# Redesigning a minibinder for a Gilliamella DUF3168 protein

The target is a DUF3168 domain-containing protein from Gilliamella, possibly just one domain of it, and the binder is a helical minibinder of 91 residues.

Target: MISDTYKSIKEWLISHDLLDGYTLQFLKWVEVKNTKTAKYIVIIPAGGGDANEALTRDFFRFVIISAINDSNIVAVNDRADEIRQSMLDDFQINNVISMTPISGITQSNTEEGRFVFEFTAQLIISR

Starting design: PSEAARELERVLDDGDPYAAAQFEVLRDAPPEVREAQIEHMNSDELDALYELLSGLSDEQLRELYDAEPEFRAIVDGLAEIDPRYRFRFLQ

A model of the two together, with the target as the first chain:
């Protein structure tokens, strides 16, 4: 189930100390009210499906979002790099037998002045 | 776990995968994140979640509401923005 995958991703992020200073969300990004200084890590499904009877291949976007008009966008970009690199270094947790970044990090902005850094990863998940 | 709780898990397993994941995300979220996520659900998400939870009987819905704090918090939040939840789950 996709909810089990989210629990594993959360555990993995915590185990690498990757959530400090960030609000974790799944499925879609939603701003929590009155938190202009909040930063987010958002894990969004990006397609995929069954690879065979024993495994699924699913894609997820890892989206790292700065505070509004953040004065330190380098630190937010560095966190995205750290998540991506940690995935290359430690690619397994629970029934997620492989996590592989399949893109580099791209940058965009929100209308409110947040910087957004994201990459896509392929997850191979045992049934 | 109660029979209603087991039936909820069966409904989540058998139902629309997006709606089931959304319910689990809401159930596991801190209260302030849950509130924000519910406030920003679009009509398609609200419809899909309503249909998913409609797999439970009215008796099972009442039992979960009375016994499960996170379930109650989700239904209360949804009822503030979608009257279907107020009339079905709270009456």
């Amino acid at each position: 189930m996709i909810s089990d995958t989210y629990k594993s991703i959360k555990e993995w992020l915590i185990s690498h100390d990757l959530l400090d200073g960030y609000t974790l969300q799944f499925l879609k990004w939603v701003e929590v009210k009155n938190t202009k200084t909040a930063k987010y890590i958002v894990i969004i499904p990006a397609g995929g499906g069954d690879a065979n009877e024993a495994l699924t291949r699913d894609f997820f976007r890892f989206v790292i979002i700065s505070a509004i008009n953040d004065s330190n966008i380098v630190a937010v970009n560095d966190r995205a790099d750290e998540i991506r690199q940690s995935m290359l270094d430690d690619f397994q947790i629970n029934n997620v037998i492989s996590m592989t970044p399949i893109s580099g990090i791209t940058q965009s902005n929100t209308e409110e002045g947040r910087f957004v850094f994201e990459f896509t990863a392929q997850l191979i998940i045992s049934r | 776990p109660s029979e209603a709780a087991r039936e909820l898990e069966r409904v989540l397993d058998d139902g629309d995968p997006y709606a089931a994941a959304q319910f689990e995300v809401l159930r596991d979220a801190p209260p302030e994140v849950r509130e924000a996520q519910i406030e920003h659900m679009n009509s398609d998400e609200l419809d899909a979640l309503y249909e998913l939870l409609s797999g439970l009987s009215d008796e099972q819905l009442r039992e979960l509401y009375d016994a499960e704090p996170e379930f109650r918090a989700i239904v209360d939040g949804l009822a503030e923005i979608d009257p279907r939840y107020r009339f079905r789950f709270l009456q």

The binder's second helix lies across the target's first helix and a neighbouring hydrophobic patch: Y18 and Q22 rest on target L27, E24 on target S3, and V25 on target Y6, F26 and L27. Its third helix follows a target loop, with A36 against target V32 and Q37 and H40 against target V30. Binder E39 and E45 form salt bridges with target K33 and K28, respectively.

All structures and binding effects here are computed predictions, not experimental measurements. Each step mutates the running best and is compared with it.

## 1. H40->N

Binder H40 makes a backbone hydrogen bond to target K28 and leans on target V30. Replacing it with asparagine is predicted to weaken binding, so the starting design stays.

The variant has no reliable pose. Asparagine can still hydrogen-bond but offers less surface, which may matter in this background.

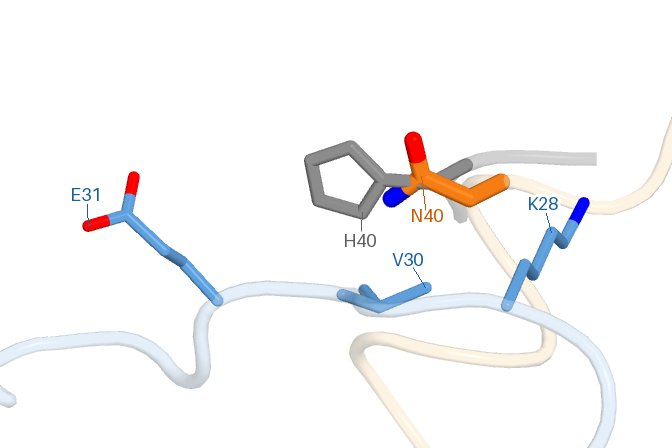
H40->N beside target K28, V30 and E31, with the old side chain gray, the new one orange and target residues blue. Each close-up shows one of several predicted models, with close polar atoms joined by dashes; the text follows the consensus of the predictions, so the two can differ.

## 2. Q37->R, E39->M, M41->F

Binder Q37 lies against target V30, E39 pairs with target K33, and M41 grazes target K28. The variant underperforms badly in silico and is dropped.

Its placement is uncertain. Methionine cannot keep the salt bridge, and arginine brings positive charge to a lysine-bearing loop; either could contribute.

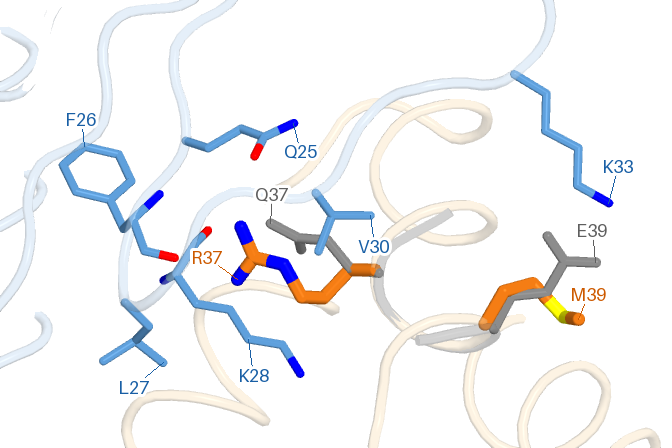
Q37->R and E39->M, overlaid on the earlier pose, near target L27, K28, V30 and K33.

## 3. V25->E, V33->E, A73->L, V75->A

Binder V25 nestles against target Y6, F26 and L27, while V33 only skims target T23, Q25 and V32. Binder A73 and V75 make no lasting target contact. Together these mutations are predicted to weaken binding sharply, and none is kept.

No dependable pose emerges. I suspect V25->E, since burying a carboxylate among hydrophobic side chains is costly, but it is not isolated here.

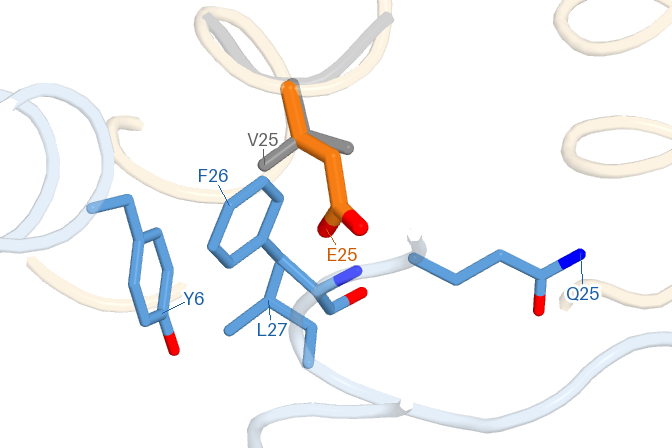
V25->E, overlaid on the earlier pose, with target Y6, Q25, F26 and L27.

## 4. N42->D, E45->R

Binder N42 brushes target K28, and E45 forms a salt bridge with that lysine. In silico, the pair underperforms by a wide margin and is set aside.

The complex is poorly defined. Arginine would turn attraction to the lysine into repulsion, which the new aspartate apparently cannot offset.

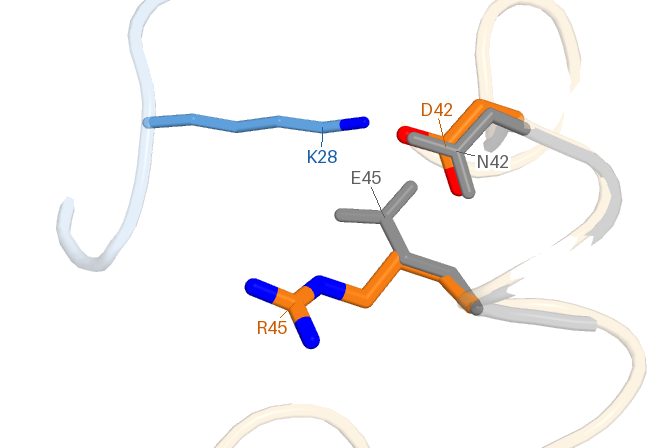
E45->R and N42->D, overlaid on the earlier pose, around target K28.

## 5. D28->K, E32->F, V33->W

All three binder residues make marginal contacts: D28 with target K7, E32 with target V32, and V33 with target T23, Q25 and V32. The combination is predicted to weaken binding greatly, leaving the starting design in place.

There is no trustworthy pose to inspect. The new lysine may repel target K7, and the aromatic rings may crowd the edge of the interface.

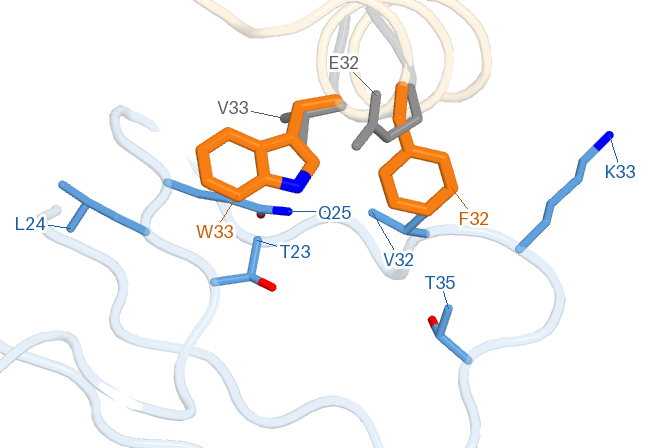
V33->W and E32->F, overlaid on the earlier pose, near target T23, Q25, V32 and K33.

## 6. E32->A

Binder E32 just reaches target V32. The alanine variant outperforms the starting design in silico and becomes the running best.

A32 is equally peripheral, but binder D28 gains a salt bridge with target K7. Alanine favors helices and removes a charge beside a hydrophobic residue, so it may help the binder settle.

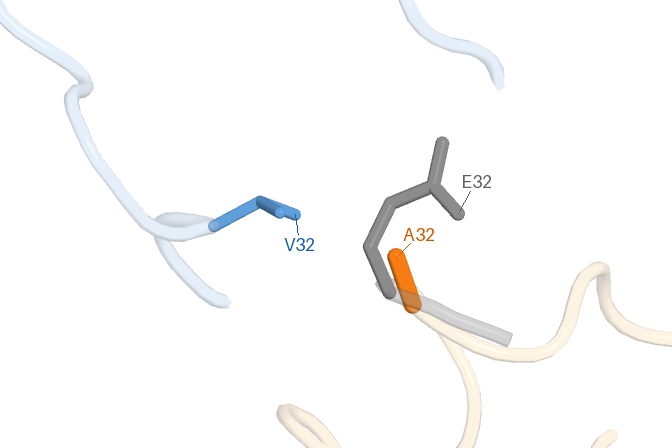
E32->A next to target V32.

## 7. E24->L

In the running best, binder E24 rests on target S3 and hydrogen-bonds to it. Leucine here is predicted to weaken binding severely and is not adopted.

The variant cannot be placed with confidence. It gives up the hydrogen bond, and in this background perhaps finds no compensating packing.

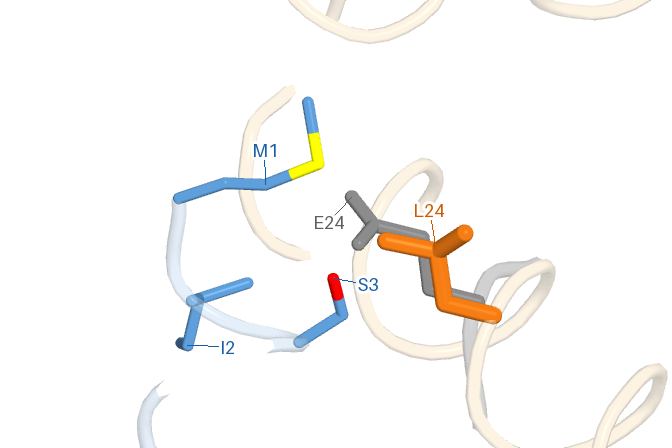
E24->L beside target M1, I2 and S3.

## 8. D13->S, A21->V, E70->D

Binder D13 grazes target M1, A21 sits on target I2, and E70 has no stable target contact. This set heavily underperforms the running best in silico and is discarded.

With no reliable pose and three simultaneous mutations, the contacts cannot identify the cause.

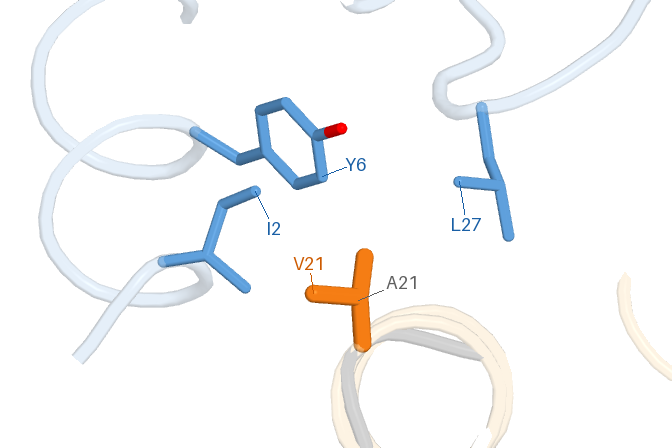
A21->V, overlaid on the earlier pose, with target I2, Y6 and L27.

## 9. A21->V, H40->N

Binder A21 touches target I2, while H40 holds target K28 through a backbone hydrogen bond and lies on target V30. The two mutations are predicted to weaken binding, so the E32->A design stays.

V21 spreads over target I2, S3, Y6 and L27, and N40 keeps the histidine's contacts. Binder V33 now meets target V32, but E24 loses its packing on target S3, and D28 switches its salt bridge from target K7 to K10. The second helix may be shifting to admit valine at its neighbours' expense.

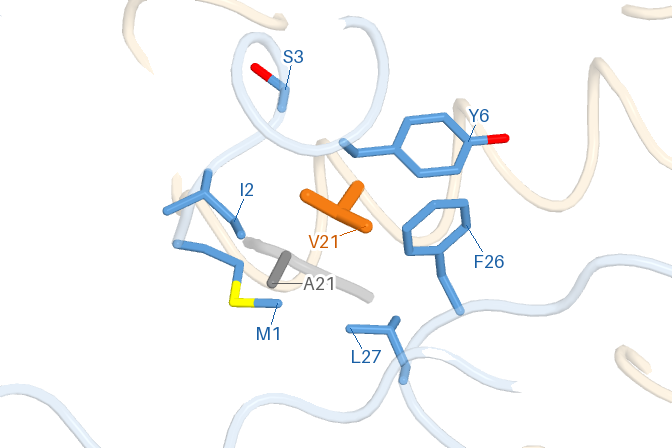
A21->V among target I2, S3, Y6, F26 and L27.

## 10. Y18->F, D28->S, H40->N

Binder Y18 covers target L27, D28 pairs with target K7, and H40 engages target K28 and V30. The trio underperforms markedly in silico and goes no further.

The pose is unresolved. Serine cannot replace the aspartate's charge, a plausible cost, though the other mutations may share responsibility.

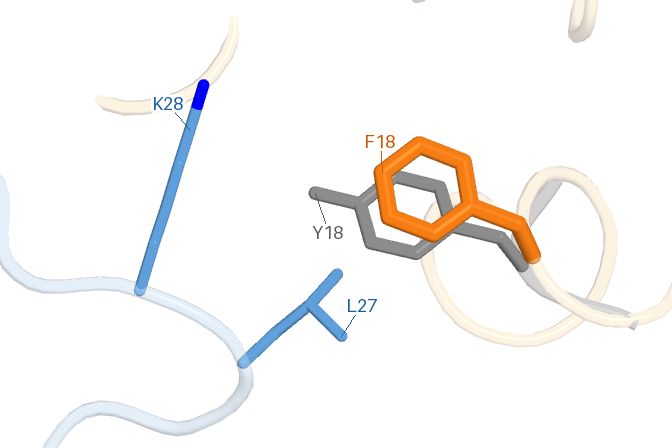
Y18->F, overlaid on the earlier pose, near target L27 and K28.

## 11. Y18->W, A21->V, Q22->M

Binder Y18 and Q22 both lie against target L27, and A21 against target I2. The change is predicted to weaken binding, and the running best stands.

No convincing pose results. A more hydrophobic face should suit this patch, so chemistry alone does not explain the loss.

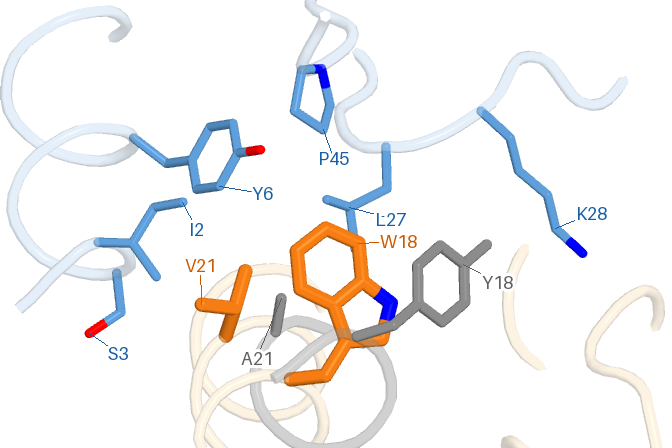
A21->V and Y18->W with target I2, S3, Y6, L27 and P45.

## 12. Y18->W, H40->N

Binder Y18 rests on target L27, and H40 contacts target K28 and V30. This pairing underperforms by a large margin in silico and is left behind.

Again the placement is uncertain. H40->N was unfavorable alone in the starting design, so tryptophan cannot simply be blamed.

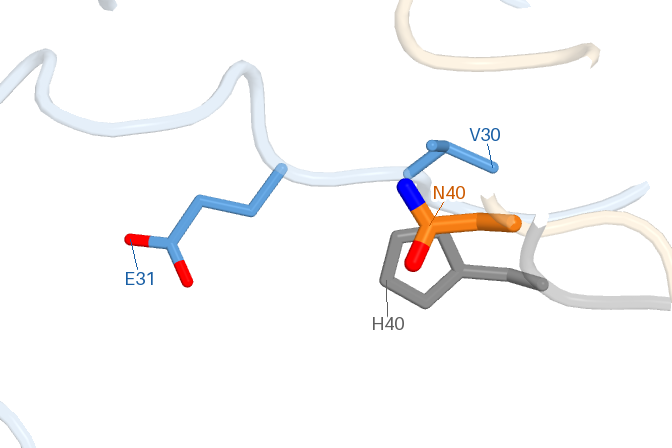
H40->N near target V30 and E31.

## 13. Y18->W, E24->L, V33->S, S43->E

Binder Y18 lies on target L27, E24 hydrogen-bonds to target S3, V33 now rests on target Q25, and S43 has no persistent target contact. The four mutations are predicted to strengthen binding, and all join E32->A in the running best.

W18 spans target I2, L27 and P45, L24 lies along target Y6 and K7, and S33 hydrogen-bonds to target Q25. E43 stays clear of the target. Binder P17 and A21 gain contacts with target M1 and S3, respectively. On the debit side, binder Q22 eases off target L27, D28 loses its bridge to target K7, and D13 approaches the like-charged target D4.

Since E24->L underperformed alone, I infer that its companions let the second helix reseat so that leucine finds a hydrophobic surface. No single mutation can take the credit.

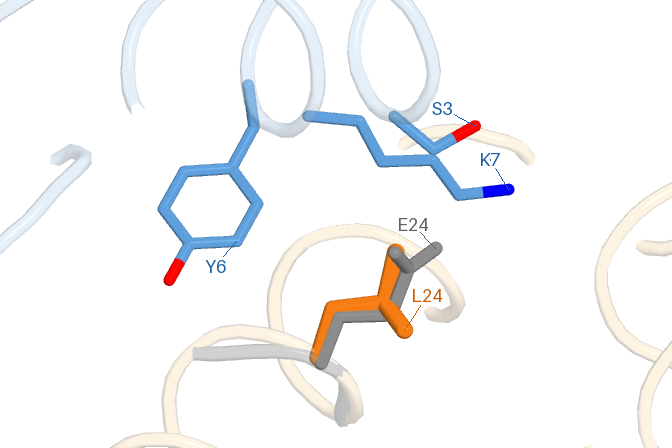
E24->L with target S3, Y6 and K7, the old binder overlaid on the new pose.

## 14. A21->V, H40->N, N42->T

Binder A21 now touches target I2 and S3, H40 still engages target K28 and V30, and N42 has no consistent target contact. In silico, the variant outperforms the running best and replaces it.

V21 reaches target I2, S3, Y6, F26 and L27. N40 keeps the histidine's contacts and adds a further hydrogen bond to target K28, while T42 stays off the interface. Binder D13 is no longer close to target D4, and P17 leaves target M1.

A21->V and H40->N underperformed together in step 9. The mutations from step 13 may have prepared a better fit, or T42 may help shape the binder's loop.

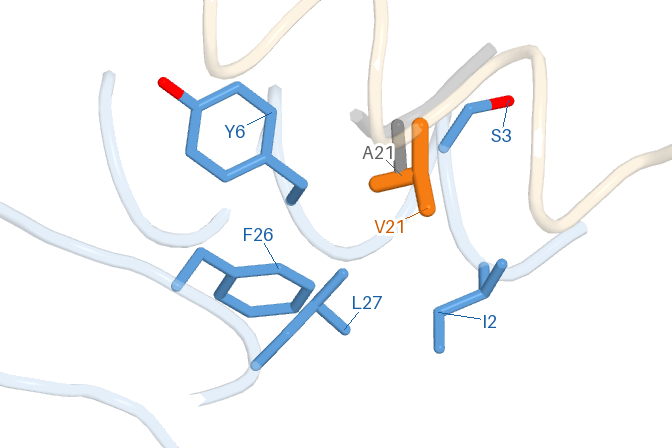
A21->V against target I2, S3, Y6, F26 and L27.

## 15. L24->P, D28->E

Binder L24 lies against target S3, Y6 and K7. Binder D28 now contacts target Y6 and K10, with a hydrogen bond to the first and a salt bridge to the second. These mutations are predicted to weaken binding drastically and are not kept.

No credible pose remains. Proline probably distorts the second helix, although the longer glutamate could also misalign the polar contacts.

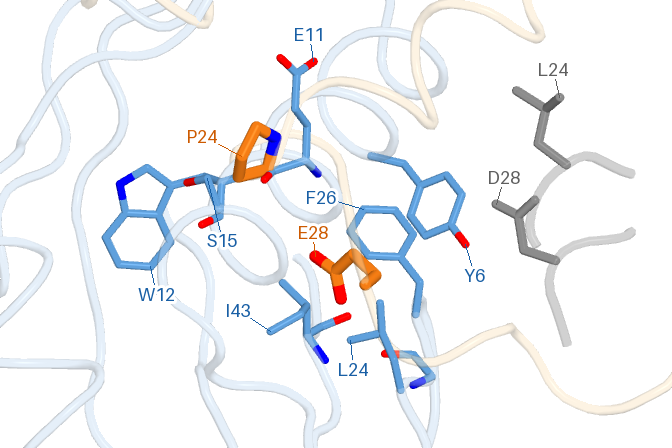
D28->E and L24->P, overlaid on the earlier pose, near target Y6, W12, Q25 and F26.

## 16. Q22->M, Y50->F

Binder Q22 now only brushes target L27, and Y50 makes no lasting target contact. The pair outperforms the running best in silico and is carried forward.

M22 remains marginal and F50 stays away from the target, though binder P17 regains target M1. These contacts explain little; the more hydrophobic side chains may improve the binder's own packing.

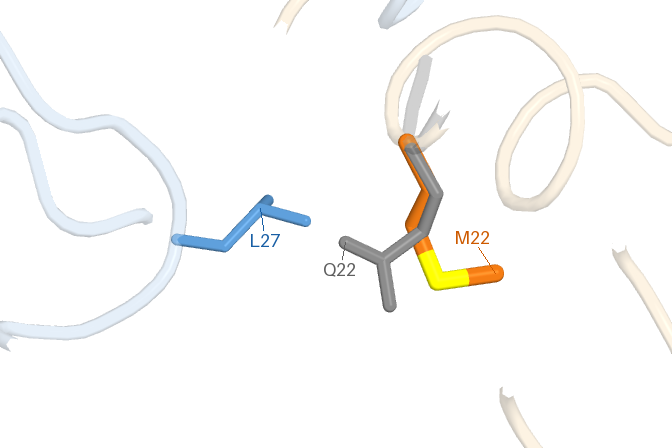
Q22->M beside target L27.

## The best design and what the target wants

The design from step 16 is the best overall. It has a confidently modelled interface and far outperforms the start in silico. It carries Y18->W, A21->V, Q22->M, E24->L, E32->A, V33->S, H40->N, N42->T, S43->E and Y50->F.

Final design: PSEAARELERVLDDGDPWAAVMFLVLRDAPPASREAQIENMTEDELDALFELLSGLSDEQLRELYDAEPEFRAIVDGLAEIDPRYRFRFLQ

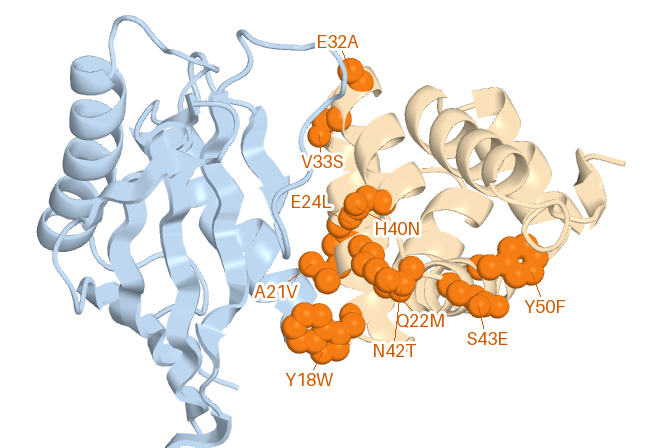
The whole final complex, with the target pale blue, the binder pale orange and side chains that differ from the start as orange spheres.

The predictions favor a hydrophobic face on the binder's second helix: a large aromatic at 18, compact valines at 21 and 25, and leucine at 24. Together these cover target I2, Y6, F26, L27 and P45.

Around that face, they favor acidic binder residues at 28, 39 and 45, opposite target K10, K33 and K28. Small hydrogen-bonding side chains at binder 33 and 40 meet target Q25 and K28. Binder A36 and Q37 rest on the target's loop valines, and alanine suits peripheral position 32.

The predictions disfavor variants that remove or reverse those acidic charges, put charge at binder 25, add bulky rings at 32 and 33, or place proline at 24, though each was tried only alongside other mutations. Context matters throughout: W18, V21, L24 and N40 all appear in underperforming variants, and are favored only in particular combinations.